# Editing an antibody Fv against RelE

The target is the archaeal addiction module toxin RelE.

Target sequence: MSWSVELTERAFRDLGSLDPVVGRRVVAKLEEAAGNPSRFFARLVGSDEFRMRVGDYRVLAILAHEMKVIVVARIEHRSRVYARR

Starting Fv, numbered sequentially along each chain: VH: QVHLVQSGSELKKPGASVKVSCKASGYTFTDKSIKWVRQAPGQGLEWMGWINTDTGEPAYAQGFTGRFVFSLDTSVDTAFLEISSLKTEDTGIYYCATGPSSGLSPEDQPVSYFYVWGRGTLVTVSS VL: QSVLTQPPSASGTPGQSVNISCSGSSSNIGALPVYWYQQLPGTAPKLLIYRNNQRPSGVPDRFSGSKSDTSASLAISGLRSEDEADYYCATLDLRLNALLFGGGTKLTVL

Here is the predicted structure of the unmutated complex.
Amino acid sequence: MSWSVELTERAFRDLGSLDPVVGRRVVAKLEEAAGNPSRFFARLVGSDEFRMRVGDYRVLAILAHEMKVIVVARIEHRSRVYARR
Amino acid sequence: QVHLVQSGSELKKPGASVKVSCKASGYTFTDKSIKWVRQAPGQGLEWMGWINTDTGEPAYAQGFTGRFVFSLDTSVDTAFLEISSLKTEDTGIYYCATGPSSGLSPEDQPVSYFYVWGRGTLVTVSS
Amino acid sequence: QSVLTQPPSASGTPGQSVNISCSGSSSNIGALPVYWYQQLPGTAPKLLIYRNNQRPSGVPDRFSGSKSDTSASLAISGLRSEDEADYYCATLDLRLNALLFGGGTKLTVL
């Protein structure tokens, strides 16, 4: 069964703040991932979160297997990791 | 028990302003964003946006980034919608709503979930 | 003209079943969860179905949701006169970056 993508408030804001070209790439990849999330998302070491790469950005999500929902928590540029948020 | 109590009906003329209130009870106010929905007479539901009750940061749907202002008074667990320079097309019922508590901060909660609704405030704009 | 297309009306007789459709696209129903709201005459909407097919506490199991491809359906079995209401589908659209409500379906119980 296909999964569904759900956005948190943070992820919604992050998506809306992306350059339009990047935003469309993120959306396209999320639409593909809904069909088979394990091909796109890999679990982060030491975390319950999963990551999907889209160019210089990463999509962070929780995979809720019982409901088959990808809960997108945030969308971050890779270089912003140095800011130690 | 989560409840949202909205202020009463408003009759206004074009060009005036209105401020609709939405008082929350039965939960910790800063745990859930307040979402706003408009319903014009005989029409369907239209999402307007939300306000994060923990940070006070609003987010507006496209088309609601001008005359519409969301605000809070956390001392009385109340959210407000203010509409300035009222137009006749602003006539409608304005609902507030919130989602279920997840024990997380509001920004970690799903954006599209409208679980508890206020009963609505009718705003009539007529000359 | 709503992005999510619902029939403007539907009808059934007590005890029968009815389906209310909601048609969308790959950027909304195809990829994101569908929610259904019931609006009884003169009242606020009430959440009926969340995350495609889940019922909140207090919603009877004669209400069920499903989706396939880019369409969703609300099924109501054992129709009762109290089910006479407007029904709205809702979902987020990723490309519009907007939450959408369908145009609504007025259900009449004859």

All structures and effects on binding here are computed predictions, not measurements.

## Heavy-chain Leu106

Leucine in place of heavy-chain Pro106 is predicted to render the binder far less potent. The proline only grazes target Glu9, yet the variant cannot be placed reliably on the target. Proline's rigid ring may help shape CDR-H3.

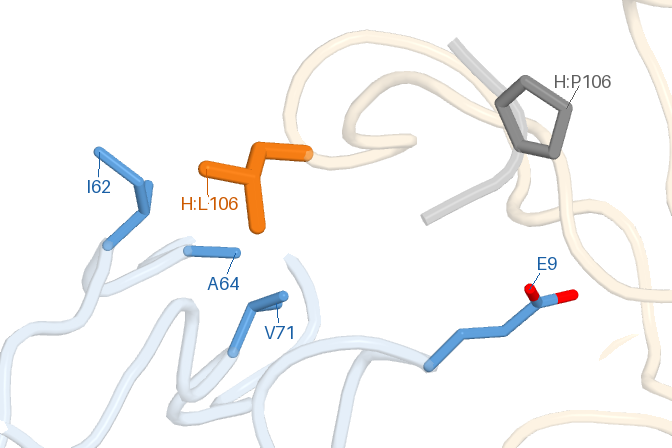
Heavy-chain Leu106 (orange) in place of proline (gray), overlaid on the earlier pose, with target Glu9, Ile62 and Val71 (blue). The close-ups each come from a single predicted structure, whose polar contacts are dashed; only those that persist from model to model count as bonds in the text.

## Heavy-chain Arg58

My guess is that arginine in place of heavy-chain Pro58 weakens predicted binding. The proline's backbone hydrogen-bonds to target Arg13, whereas arginine finds no lasting contact, perhaps because the positive charges repel.

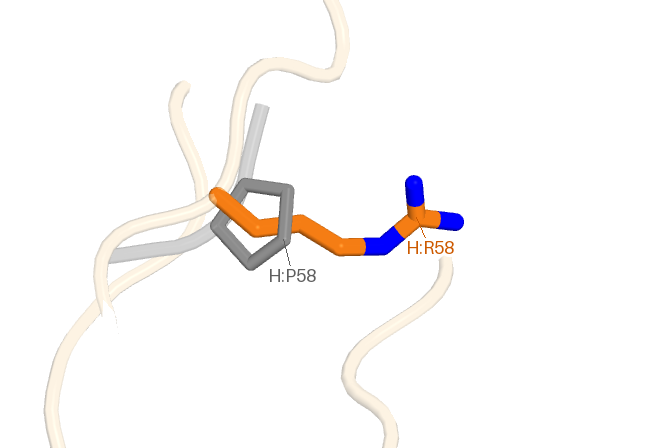
Arginine in place of heavy-chain Pro58.

## Heavy-chain Tyr107

It seems that tyrosine in place of heavy-chain Glu107 is highly unfavorable to modelled binding. This CDR-H3 position loses its backbone hydrogen bonds to target Glu9 and Arg10. The binder shifts, and heavy-chain Gln109 also loses its backbone bond to target Glu9. Even backbone contacts can depend on a side chain.

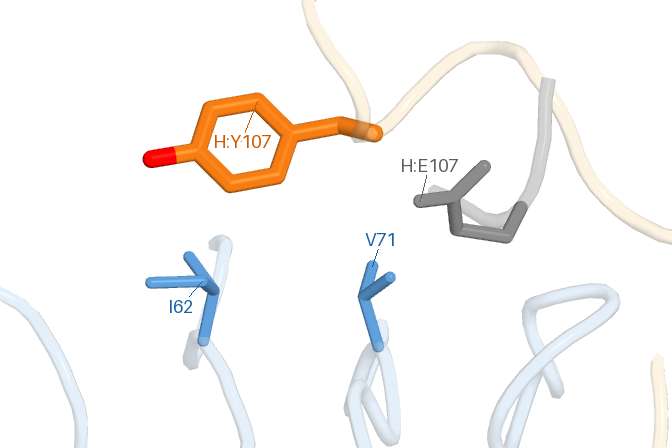
Heavy-chain Tyr107 with target Ile62 and Val71, the old binder overlaid on the new pose.

## Heavy-chain Leu111, light-chain Phe94 and Met97

Note: leucine in place of heavy-chain Val111, with phenylalanine and methionine in place of light-chain Leu94 and Asn97, is expected to weaken the complex. Leu111 keeps valine's backbone bond to target Leu7 and contact with Phe12, but no longer nestles against Leu7 or Glu9. Phe94 trades target Leu7 for Leu15 and Arg24, and Met97 trades target Leu15 for Gly16. The larger side chains may fit this hydrophobic patch less well.

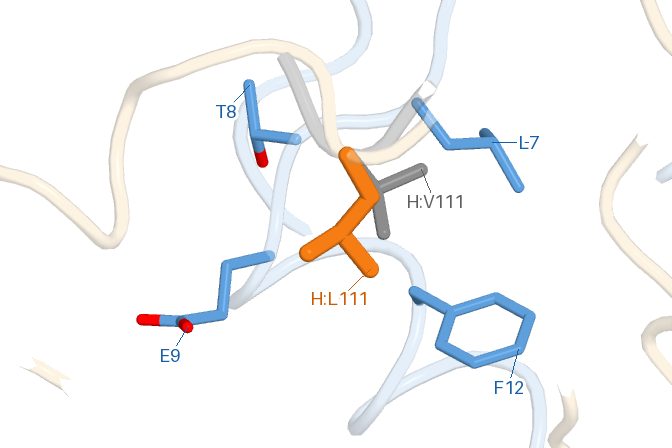
Heavy-chain Leu111 with target Leu7, Glu9 and Phe12.

## Heavy-chain Tyr59 and Ser107, light-chain Phe94

Tyrosine and serine in place of heavy-chain Ala59 and Glu107, with phenylalanine in place of light-chain Leu94, shift predicted binding unfavorably. Tyr59 gains packing against target Phe12 and Arg13, but Ser107 loses the backbone bonds to target Glu9 and Arg10, and Phe94 again leaves target Leu7. The losses appear to outweigh the gains.

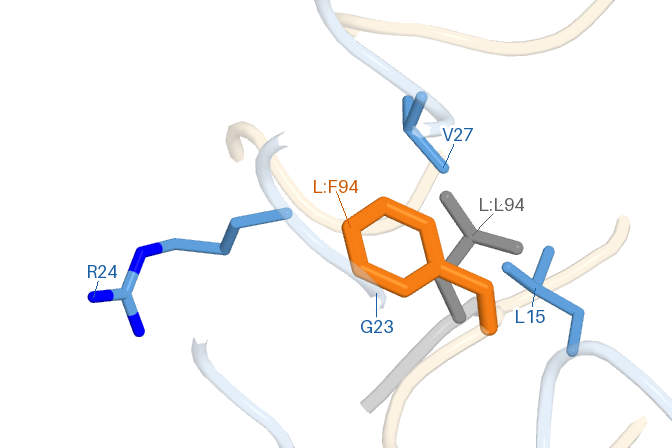
Light-chain Phe94 with target Arg24 and Val27, the old binder overlaid on the new pose.

## Heavy-chain Ile106, light-chain Val50

Isoleucine in place of heavy-chain Pro106, with valine in place of light-chain Tyr50, is predicted to render the binder far less potent. The original residues only brush target Glu9 and Met67, but no dependable pose emerges. This again suggests a structural role for the proline, though Val50 may contribute.

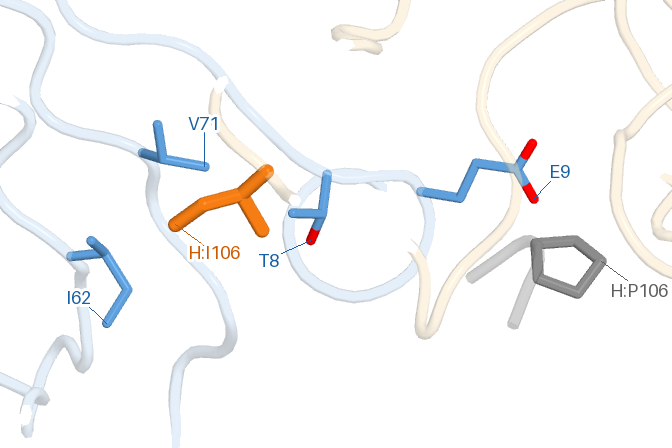
Heavy-chain Ile106 overlaid on the earlier pose, with target Thr8 and Glu9.

## Light-chain Leu33, Gln50 and Tyr94

My guess is that leucine, glutamine and tyrosine in place of light-chain Pro33, Tyr50 and Leu94 greatly weaken predicted binding. Leu33 preserves contact with target Ser4 and Glu6, but Gln50 has no stable partner and Tyr94 loses target Leu7. The binder moves, and light-chain Arg95 loses its salt bridge to target Glu31, possibly disturbed by the neighboring ring.

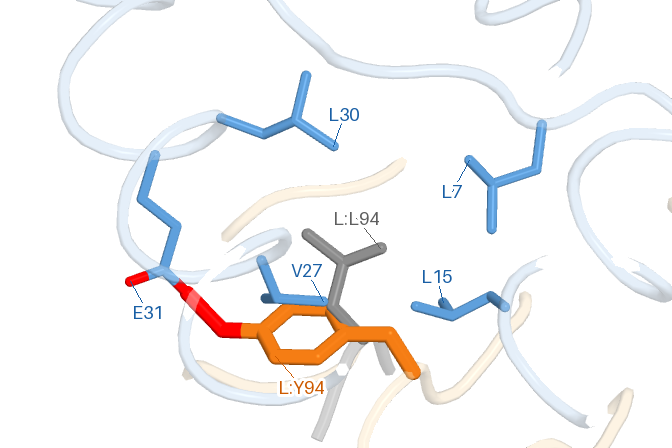
Light-chain Tyr94 with target Leu7, Val27 and Glu31.

## Heavy-chain Gly33 and Asp52, light-chain Asp97

It seems that glycine and aspartate in place of heavy-chain Ser33 and Asn52, with aspartate in place of light-chain Asn97, are unfavorable to modelled binding. Serine's hydrogen bond to target Glu9 disappears, and the binder docks differently. Asp52 pairs with target Lys68, while Asp97 leaves target Phe12 and Leu15 for the backbone around Glu66. New polar bonds need not mean a better interface.

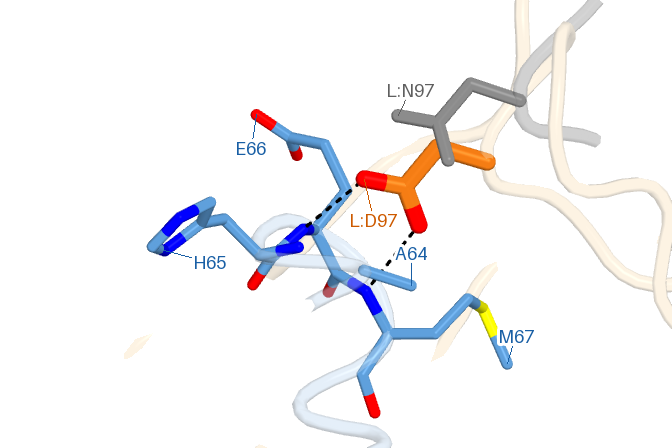
Light-chain Asp97 with target Ala64 through Met67, the old binder overlaid on the new pose.

## Heavy-chain Asn111, light-chain His95

Note: asparagine in place of heavy-chain Val111, with histidine in place of light-chain Arg95, is expected to weaken the complex severely. No convincing pose remains. Polar asparagine probably suits target Leu7 and Phe12 poorly, and the shorter, mostly neutral histidine is unlikely to keep arginine's salt bridge to target Glu31.

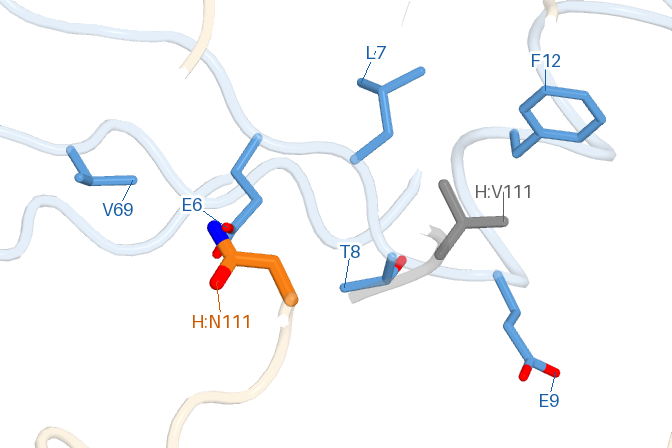
Heavy-chain Asn111 overlaid on the earlier pose, with target Leu7, Glu9 and Phe12.

## Heavy-chain Thr108

Threonine in place of heavy-chain Asp108 shifts predicted binding very unfavorably. The aspartate only skims target Thr8, so its direct contacts do not explain why the variant lacks a reliable pose.

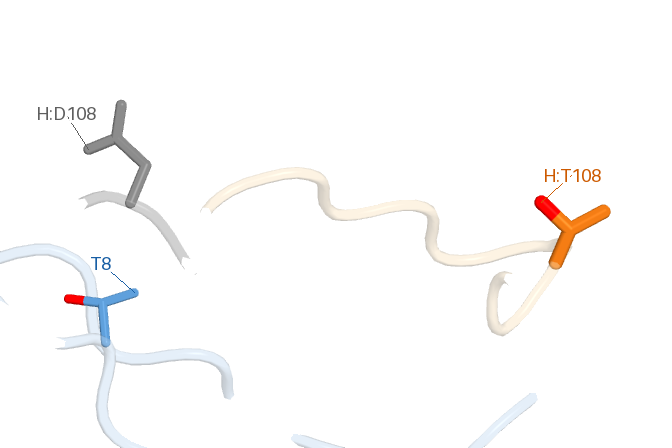
Heavy-chain Thr108 overlaid on the earlier pose, with target Thr8.

## Heavy-chain Gly111, light-chain Arg97

Glycine in place of heavy-chain Val111, with arginine in place of light-chain Asn97, is predicted to render the binder far less potent. Both original residues rest against target Phe12, and the variant's placement is uncertain. Removing a hydrophobic side chain or adding a bulky charge could each spoil this patch.

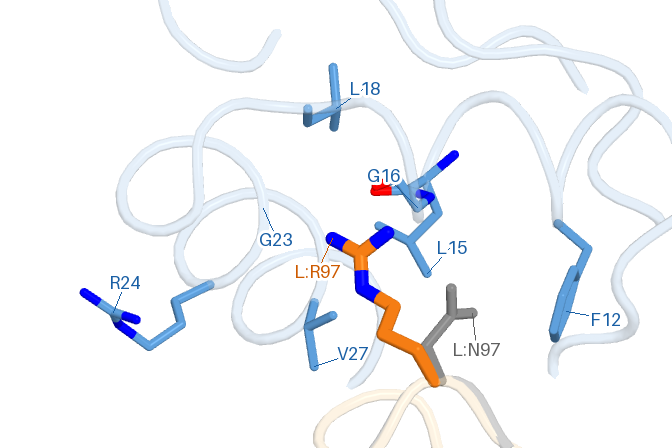
Light-chain Arg97 overlaid on the earlier pose, with target Phe12, Leu15 and Arg24.

## Heavy-chain Ser52, light-chain Leu51

My guess is that serine in place of heavy-chain Asn52, with leucine in place of light-chain Arg51, strengthens predicted binding. Serine hydrogen-bonds to target Arg13, which asparagine scarcely reaches, and heavy-chain Lys35 gains a salt bridge to target Glu9. These gains may offset Leu51 giving up arginine's salt bridge to target Glu6. Both edits carry forward into the best design so far.

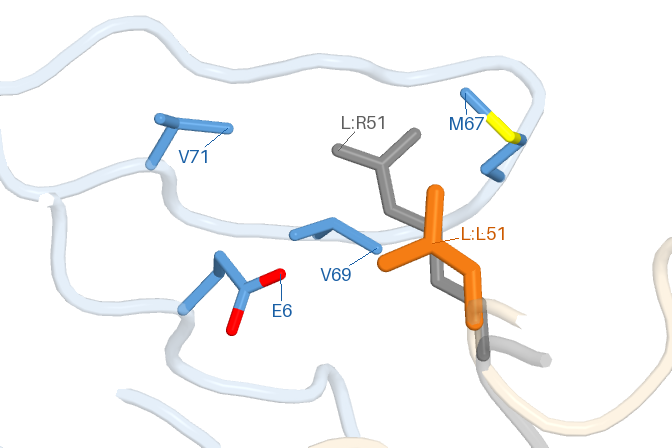
Light-chain Leu51 with target Glu6, Met67 and Val69.

## Light-chain Ile33

It seems that isoleucine in place of light-chain Pro33, in the best design so far, is favorable to modelled binding. It keeps contact with target Ser4 and Glu6, reaches Val69, and adds a backbone hydrogen bond to Val5. Unlike proline, isoleucine has a backbone NH to offer this target strand, which plausibly helps. The edit is kept.

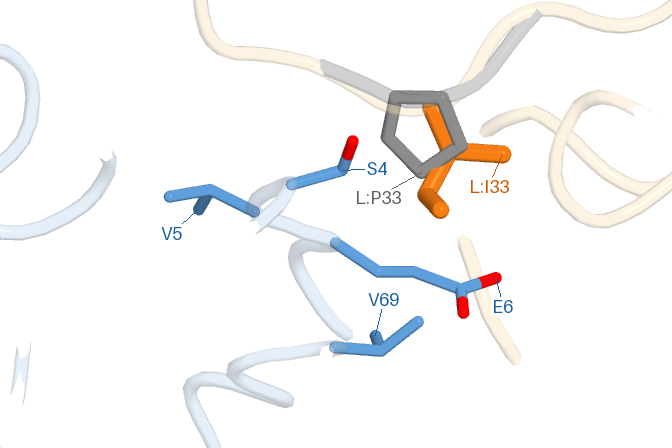
Light-chain Ile33 with target Ser4, Val5, Glu6 and Val69.

## Heavy-chain Tyr35, light-chain Ile31 and Tyr94

Note: tyrosine in place of heavy-chain Lys35, with isoleucine and tyrosine in place of light-chain Ala31 and Leu94, is expected to weaken the complex greatly. Ile31 adds packing against target Val5, and Tyr94 hydrogen-bonds to target Glu31. However, lysine's salt bridge to target Glu9 goes, as does the bond from heavy-chain Pro58 to target Arg13, and these may matter more.

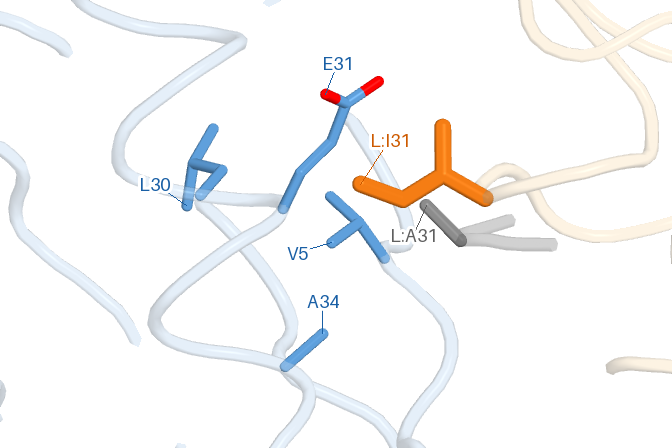
Light-chain Ile31 with target Val5 and Glu31.

## Light-chain Gln26, Phe32 and Arg51

Glutamine, phenylalanine and arginine in place of light-chain Ser26, Leu32 and Leu51 shift predicted binding favorably. Phe32 keeps leucine's contact with target Val5 and extends to Glu31. The returning Arg51 restores the salt bridge to target Glu6 and lies against Val69, while position 26 stays peripheral. Phe32 and Arg51 look the likelier contributors, though neither is tested alone. All three edits are kept.

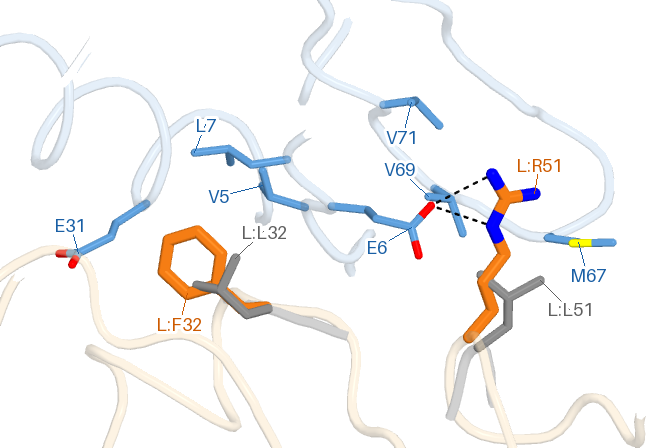
Light-chain Arg51 and Phe32 with target Val5, Glu6, Glu31 and Val69.

## Heavy-chain Ile35 and Tyr111, light-chain Asn92

Isoleucine and tyrosine in place of heavy-chain Lys35 and Val111, with asparagine in place of light-chain Leu92, are predicted to render the binder far less potent. Ile35 cannot form the salt bridge to target Glu9, and Tyr111 and Asn92 lose the close packing against target Leu7 and Phe12. The binder shifts, probably because charged and hydrophobic anchors go together.

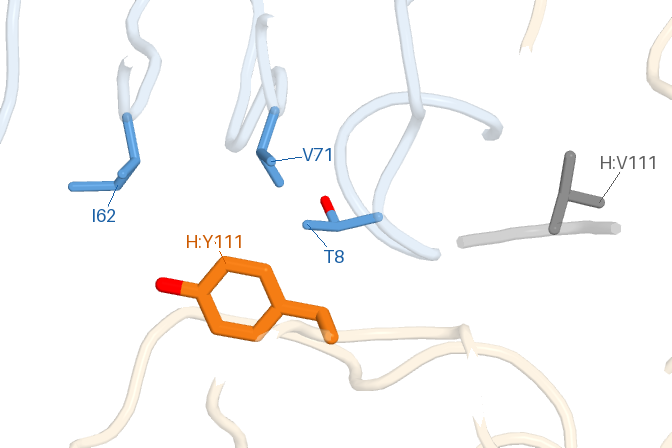
Heavy-chain Tyr111 with target Thr8, Ile62 and Val71, the old binder overlaid on the new pose.

## Light-chain Asn27, Gln33 and Tyr54

My guess is that asparagine, glutamine and tyrosine in place of light-chain Ser27, Ile33 and Gln54 greatly weaken predicted binding. Asn27 loses a marginal contact with target Glu31, and Tyr54 still meets target Met67. Gln33 keeps isoleucine's neighbors but loses the backbone bond to target Val5, so an available NH alone seems insufficient. Light-chain Arg51 also loses packing against target Glu6 and Val69.

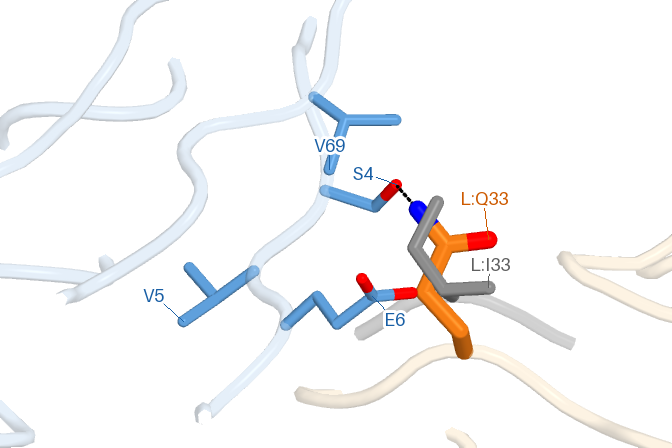
Light-chain Gln33 with target Ser4, Val5, Glu6 and Val69.

## The best design and what RelE wants

The best design overall differs from the start by heavy-chain Ser52 and light-chain Gln26, Phe32 and Ile33. It is predicted to bind far better, with a confidently modelled interface.

Final sequence: VH: QVHLVQSGSELKKPGASVKVSCKASGYTFTDKSIKWVRQAPGQGLEWMGWISTDTGEPAYAQGFTGRFVFSLDTSVDTAFLEISSLKTEDTGIYYCATGPSSGLSPEDQPVSYFYVWGRGTLVTVSS VL: QSVLTQPPSASGTPGQSVNISCSGSQSNIGAFIVYWYQQLPGTAPKLLIYRNNQRPSGVPDRFSGSKSDTSASLAISGLRSEDEADYYCATLDLRLNALLFGGGTKLTVL

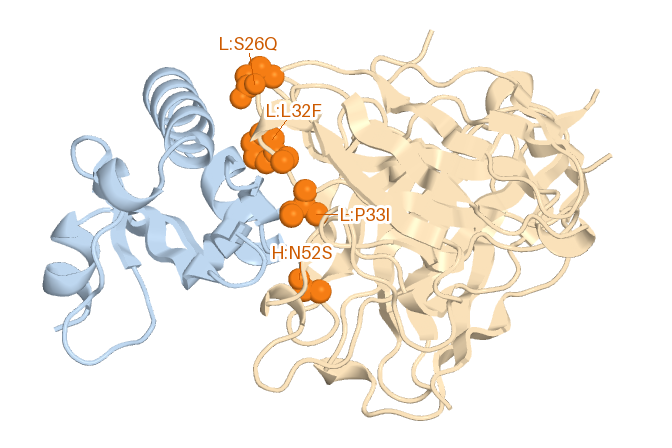
The final complex, with the target pale blue, the binder pale orange and the changed side chains as orange spheres.

Along the target strand from Ser4 to Leu7, the predictions favor backbone pairing by light-chain Ala31 and Ile33 and heavy-chain Val111. Hydrophobic light-chain Phe32 and Ile33 add packing, and positive light-chain Arg51 complements target Glu6.

On the adjoining helix, they favor polar partners: heavy-chain Ser33 and positive Lys35 for target Glu9, and small heavy-chain Ser52 and acidic Glu57 for target Arg13. Around target Leu7 and Phe12, they favor modest aliphatic side chains, namely heavy-chain Val111 and light-chain Leu92 and Leu94, although these positions change only alongside other edits.

The predictions also favor keeping heavy-chain Pro58, Pro106, Glu107 and Asp108, where single edits fare worse even when the original contact is faint. They disfavor the combinations that remove the charge of heavy-chain Lys35, replace heavy-chain Val111 or put an aromatic ring at light-chain position 94.